# A nanobody against a bacterial ABM domain-containing protein

A tryptophan, the only one in this bacterial ABM domain-containing protein, lay on the helical side of the binding site. Nearby were a glycine-proline-proline segment and strands bearing valine and isoleucine.

Target sequence: MTIHLRLRVAAARRDEFLAFLRDAVPFYERPGGIRVRLLRDERDPETYIEVIEYASRDAYERDQQRVEHDLEMRARLQRWRALLEGPPVVEVYAEDERSVQPVVEGKS

Starting nanobody: QVQLVESGGGLVQPGRSLRLSCAASGYGLSIIQWAWYRQAPGKQRELVASILYSFIPFYADSVKGRFTISRDNGKNTVYLQMNSLKPEDTAVYYCNVNSRPYWGQGTQVTVSS

The binder's CDR2 loop covered target Trp80 and its surroundings, while CDR1 and CDR3 met the strands. Numbering runs sequentially along each chain, without an antibody scheme. Every structure and binding outcome here came from computation rather than experiment. Each step mutated the reference, meaning the best design up to that point.

## 1. Q33S

Gln33 in CDR1 hydrogen-bonded to the backbone of target Pro88 and rested against Val90. Following Q33S, the binder was predicted to bind more strongly and became the reference. Serine lost that bond and only grazed Val90, but binder Ser54 gained hydrogen bonds to target Glu68, and binder Tyr53 reached Leu77. Any benefit may have come indirectly, through CDR2 resettling.

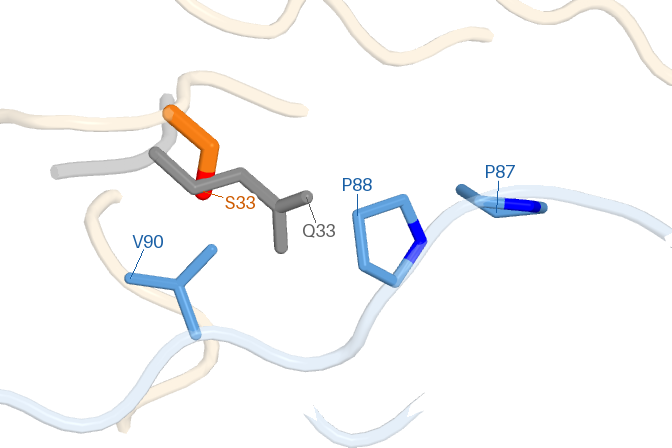
Q33S beside target Pro87, Pro88 and Val90, with the old side chain gray, the new one orange and target residues blue. These views use one predicted model apiece and draw its polar contacts as dashes; a bond that most other predictions lack is treated as absent in the text.

## 2. S50I

Ser50 in CDR2 just brushed target Pro87. S50I was a probable impairment in the model and was dropped. Isoleucine settled against Pro87, while binder Tyr53 lost target Val67 and Leu77, suggesting that the added bulk levered CDR2 off the helices.

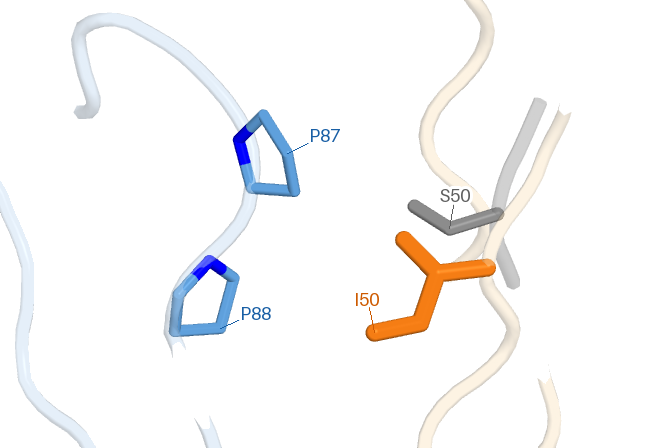
S50I beside target Pro87 and Pro88.

## 3. I56L

Ile56 in CDR2 touched target Leu77 and Arg81. The I56L variant was computed to engage the target about as strongly as the reference and was not kept. Leucine also reached Gln78 and Trp80, yet either aliphatic shape apparently sufficed.

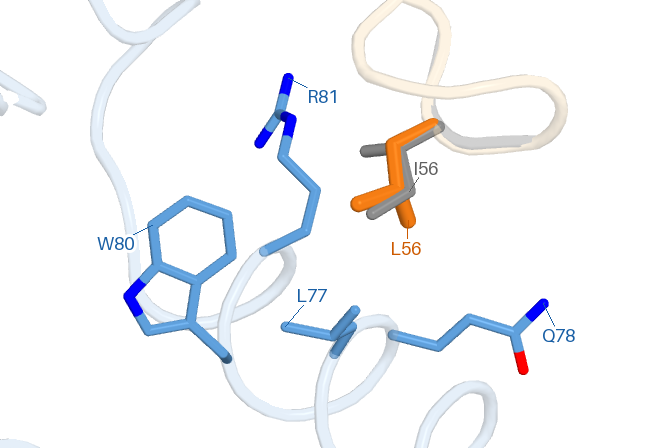
I56L with target Leu77, Gln78, Trp80 and Arg81.

## 4. I32F

Ile32 in CDR1 nestled among target Ile3, Tyr60 and Val90. Following I32F, predicted binding was far weaker, so isoleucine stayed. Phenylalanine kept only Val90, and binder Ser30 lost its hydrogen bond to target Arg57. The ring probably fitted this hydrophobic patch poorly.

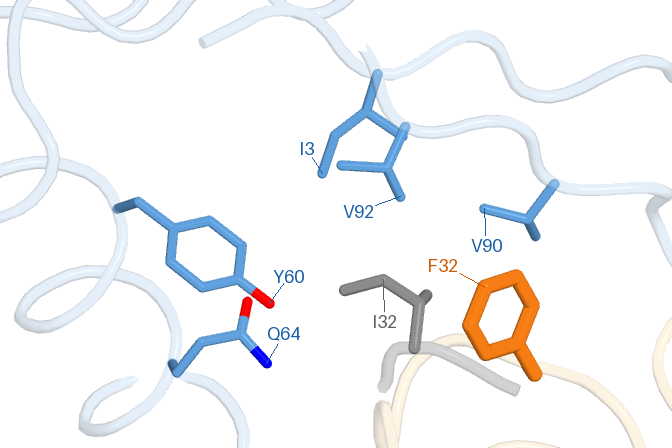
I32F with target Ile3, Tyr60, Val90 and Val92.

## 5. S30I

Ser30 in CDR1 hydrogen-bonded to target Arg57 and touched Tyr60. S30I was modelled as a probable wash and set aside. Isoleucine contacted target Met1, Arg57, Tyr60 and Val92, perhaps offsetting the lost bond with broader packing.

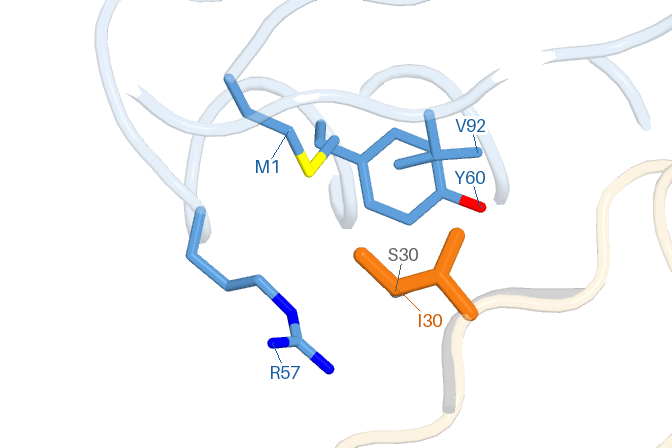
S30I with target Met1, Arg57, Tyr60 and Val92.

## 6. P57T

Pro57 in CDR2 scarcely reached target Arg81 in the reference. The P57T variant was predicted to engage the target more strongly and became the new reference. Threonine restored a backbone hydrogen bond to Arg81 seen in the starting design, and binder Ile56 regained target Gln78. Removing proline's ring may have let the backbone adjust.

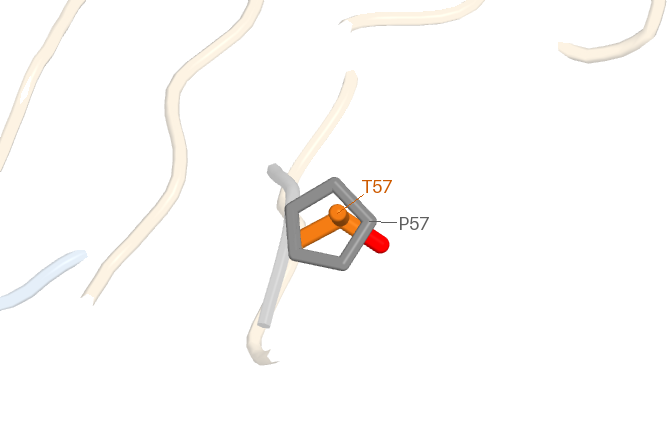
P57T, with no target residue near enough to draw.

## 7. I31V

Ile31 in CDR1 had no lasting target contact. Following I31V, predicted binding was about as strong as before, and the reference stood. Valine likewise found no steady partner, which probably explained the indifference.

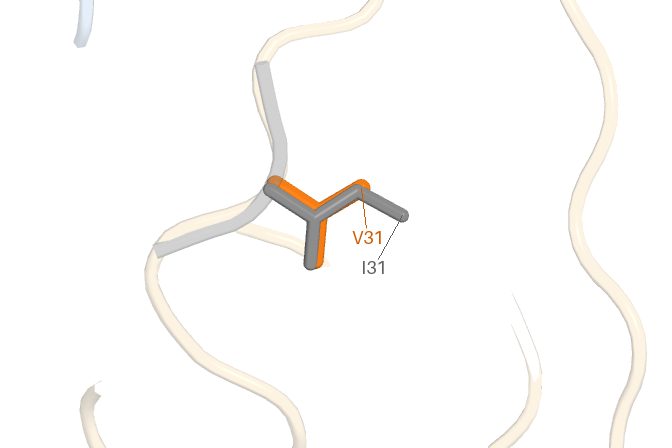
I31V, with no target residue within drawing range.

## 8. S30T

Binder Ser30 still bonded to target Arg57 and leaned on Tyr60. S30T was a probable wash by computation and was not adopted. Threonine preserved both interactions and added target Met1 and Val92, contacts that seemed to contribute little.

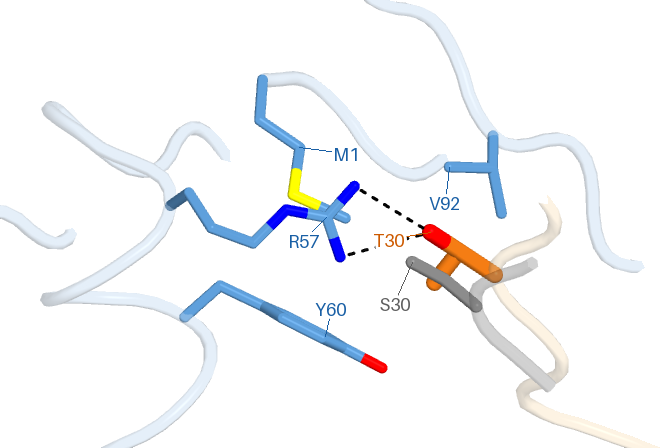
S30T with target Met1, Arg57, Tyr60 and Val92.

## 9. F58W

Phe58 in CDR2 lay across target Arg81, Leu84, Gly86, Pro87 and Pro88. The F58W variant was expected to bind about as strongly as the reference, which was retained. Tryptophan kept all but Leu84, suggesting that either flat ring could cover the proline-rich segment.

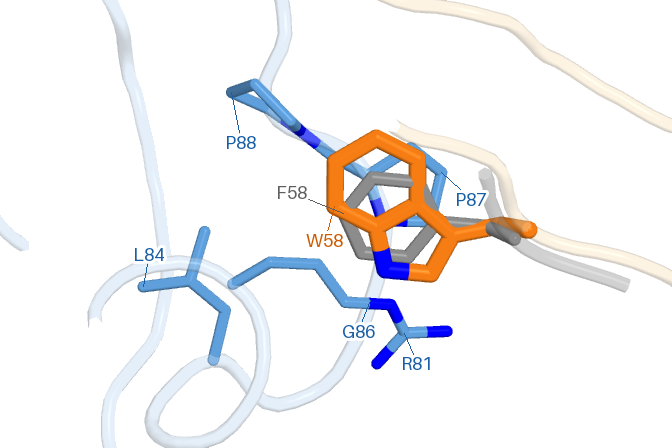
F58W with target Arg81, Leu84, Gly86, Pro87 and Pro88.

## 10. Y53N

Tyr53 in CDR2 rested on target Val67 and Leu77. Following Y53N, modelled binding weakened, and tyrosine stayed. Asparagine touched only Val67 and was probably too short and polar to bridge these hydrophobic helix residues.

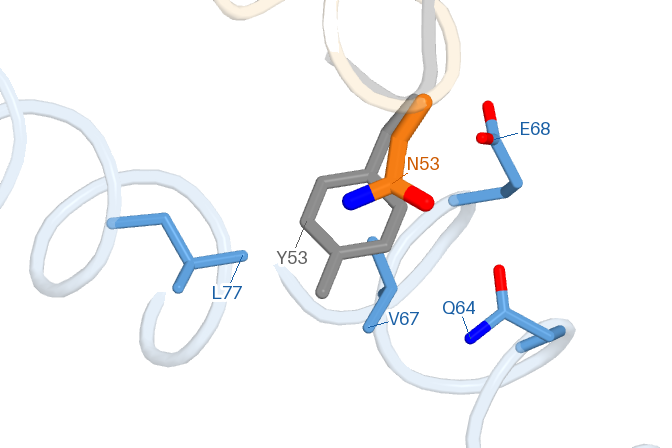
Y53N with target Gln64, Val67, Glu68 and Leu77.

## 11. F58V

Binder Phe58 spanned the target surface from Arg81 to Pro88. F58V was computed as a probable impairment and discarded. Valine retained only Arg81, while binder Thr57 and Ser99 lost their respective hydrogen bonds to target Arg81 and Val90. New contacts elsewhere apparently could not replace the ring.

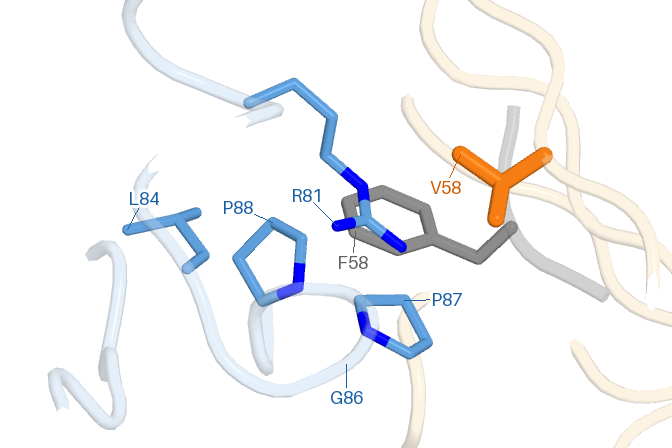
F58V with target Arg81, Leu84, Gly86, Pro87 and Pro88.

## 12. F58L

The same Phe58, lying over the target's prolines, was next changed to leucine. The F58L variant was predicted to engage less strongly than the reference and was dropped. Leucine also kept only target Arg81, and the same hydrogen bonds disappeared. Hydrophobicity alone thus seemed insufficient, consistent with the tendency of aromatic faces to stack on proline.

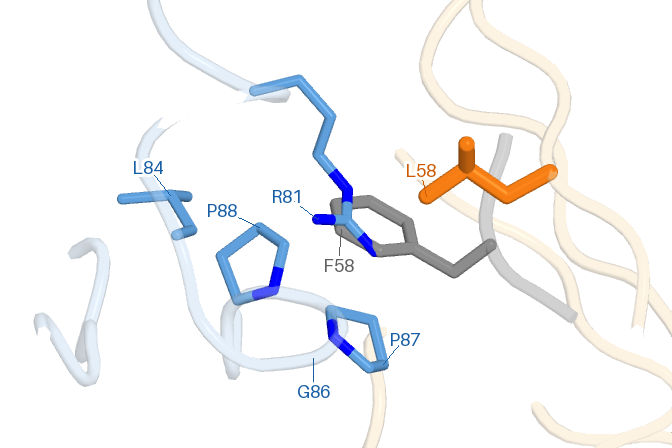
F58L with target Arg81, Leu84, Gly86, Pro87 and Pro88.

## 13. S99D

Ser99 in CDR3 touched target Val89 and hydrogen-bonded to the Val90 backbone. Following S99D, computed binding was about the same, and serine stayed. Aspartate kept both interactions, so either small polar group seemed to suit this strand.

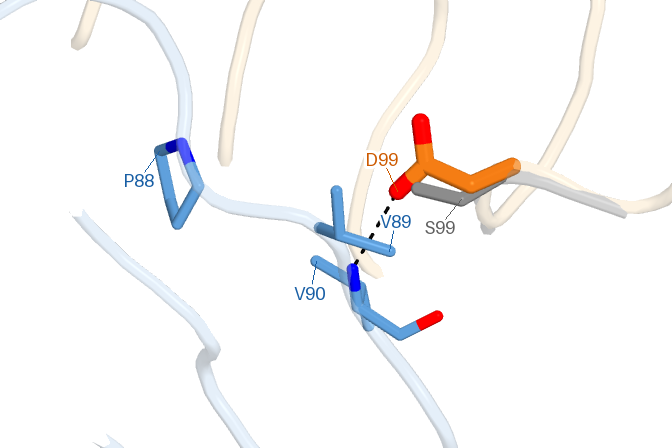
S99D beside target Pro88, Val89 and Val90.

## 14. S33Q

Binder Ser33 now rested on target Val90. S33Q, reversing the first mutation, was a probable wash in the model, and serine remained. Glutamine kept Val90 and recovered its bond to the Pro88 backbone. Serine's earlier advantage was therefore not evident alongside Thr57, a difference the contacts did not clearly explain.

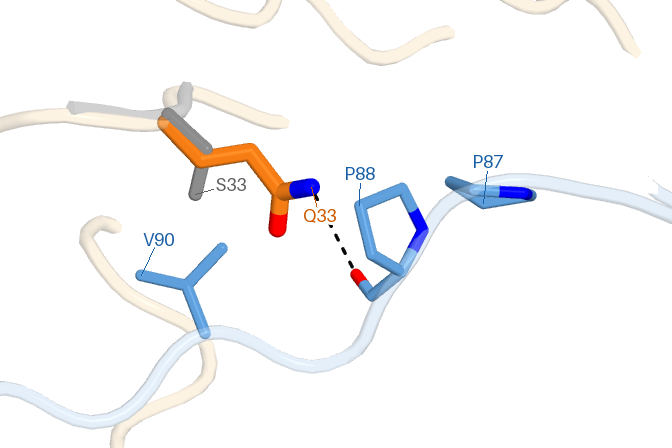
S33Q beside target Pro87, Pro88 and Val90.

## 15. G28V

Gly28 in CDR1 only skimmed target Arg57. The G28V variant was predicted to engage about as strongly as the reference and was not kept. Valine made no consistent contact, suggesting a peripheral position.

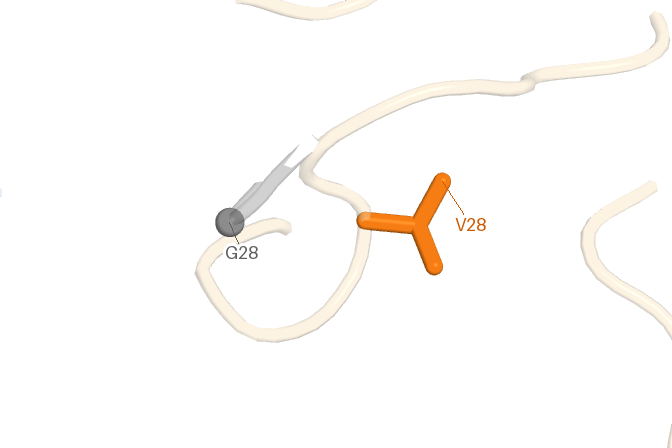
G28V, with the old binder overlaid on the new pose and no target residue near enough to draw.

## 16. I32T

Binder Ile32 now contacted target Ile3, Val90 and Val92. Following I32T, the binder was expected to bind more weakly, and isoleucine was retained. Threonine held only Val90. Although branched like isoleucine, it was probably too small and polar for this patch.

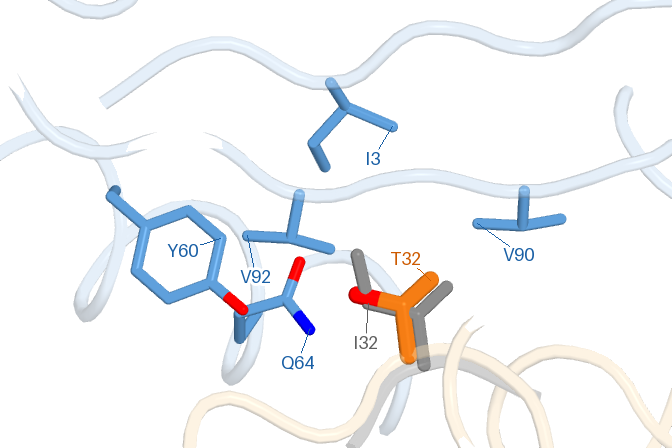
I32T with target Ile3, Tyr60, Val90 and Val92.

## 17. S54W

Ser54 in CDR2 hydrogen-bonded to target Glu68 through both backbone and side chain. S54W was modelled as a probable impairment and rejected. Tryptophan reached target Ile3, Leu5, Ile52, Val67 and Leu77 and bonded to Asp63. However, the Glu68 bonds vanished, binder Tyr53 left Val67 and Leu77, and binder Phe55 left Arg74. Accommodating the indole apparently cost more than it returned.

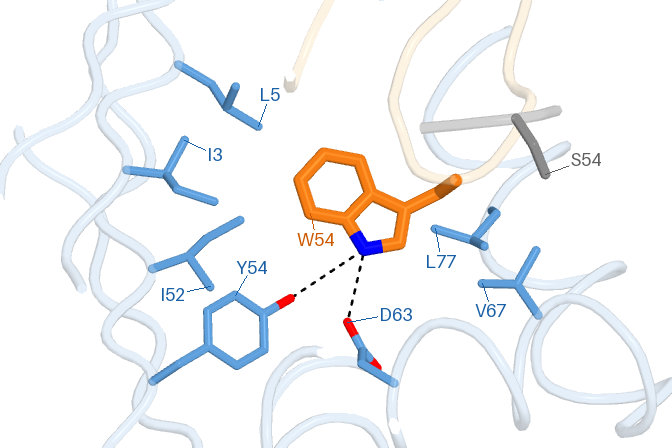
S54W, with the old binder overlaid on the new pose, among target Ile3, Leu5, Ile52, Asp63, Val67 and Leu77.

## The resulting design and its lessons

The best design carried Q33S+P57T and was predicted to bind far better than the starting nanobody, with a confidently modelled interface.

Final sequence: QVQLVESGGGLVQPGRSLRLSCAASGYGLSIISWAWYRQAPGKQRELVASILYSFITFYADSVKGRFTISRDNGKNTVYLQMNSLKPEDTAVYYCNVNSRPYWGQGTQVTVSS

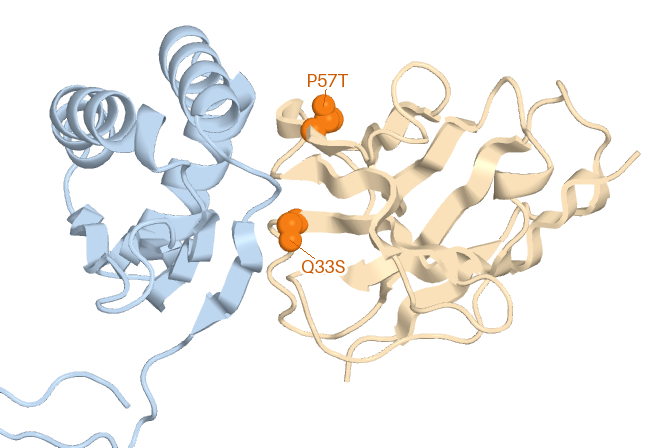
The final complex, with the target pale blue, the binder pale orange and the side chains changed by Q33S+P57T as orange spheres.

The predictions favored a binder whose hydrophobic side chains matched the target's shape: isoleucine at 32 against the strands, tyrosine at 53 across Val67 and Leu77, and an aromatic ring at 58 over the prolines. They also favored a small hydrogen-bonding serine at 54 facing target Glu68, and threonine over proline at 57 beside Arg81. Binder Leu52 covered Trp80 but was never varied.

Binder positions 28, 30, 31, 56 and 99 tolerated the alternatives tried, as did 33 once Thr57 was present. The predictions disfavored added bulk at 50 or 54, an aromatic or small polar residue at 32, and loss of the ring at 53 or 58. Additional contacts alone did not reliably improve predicted binding, especially when they displaced existing ones.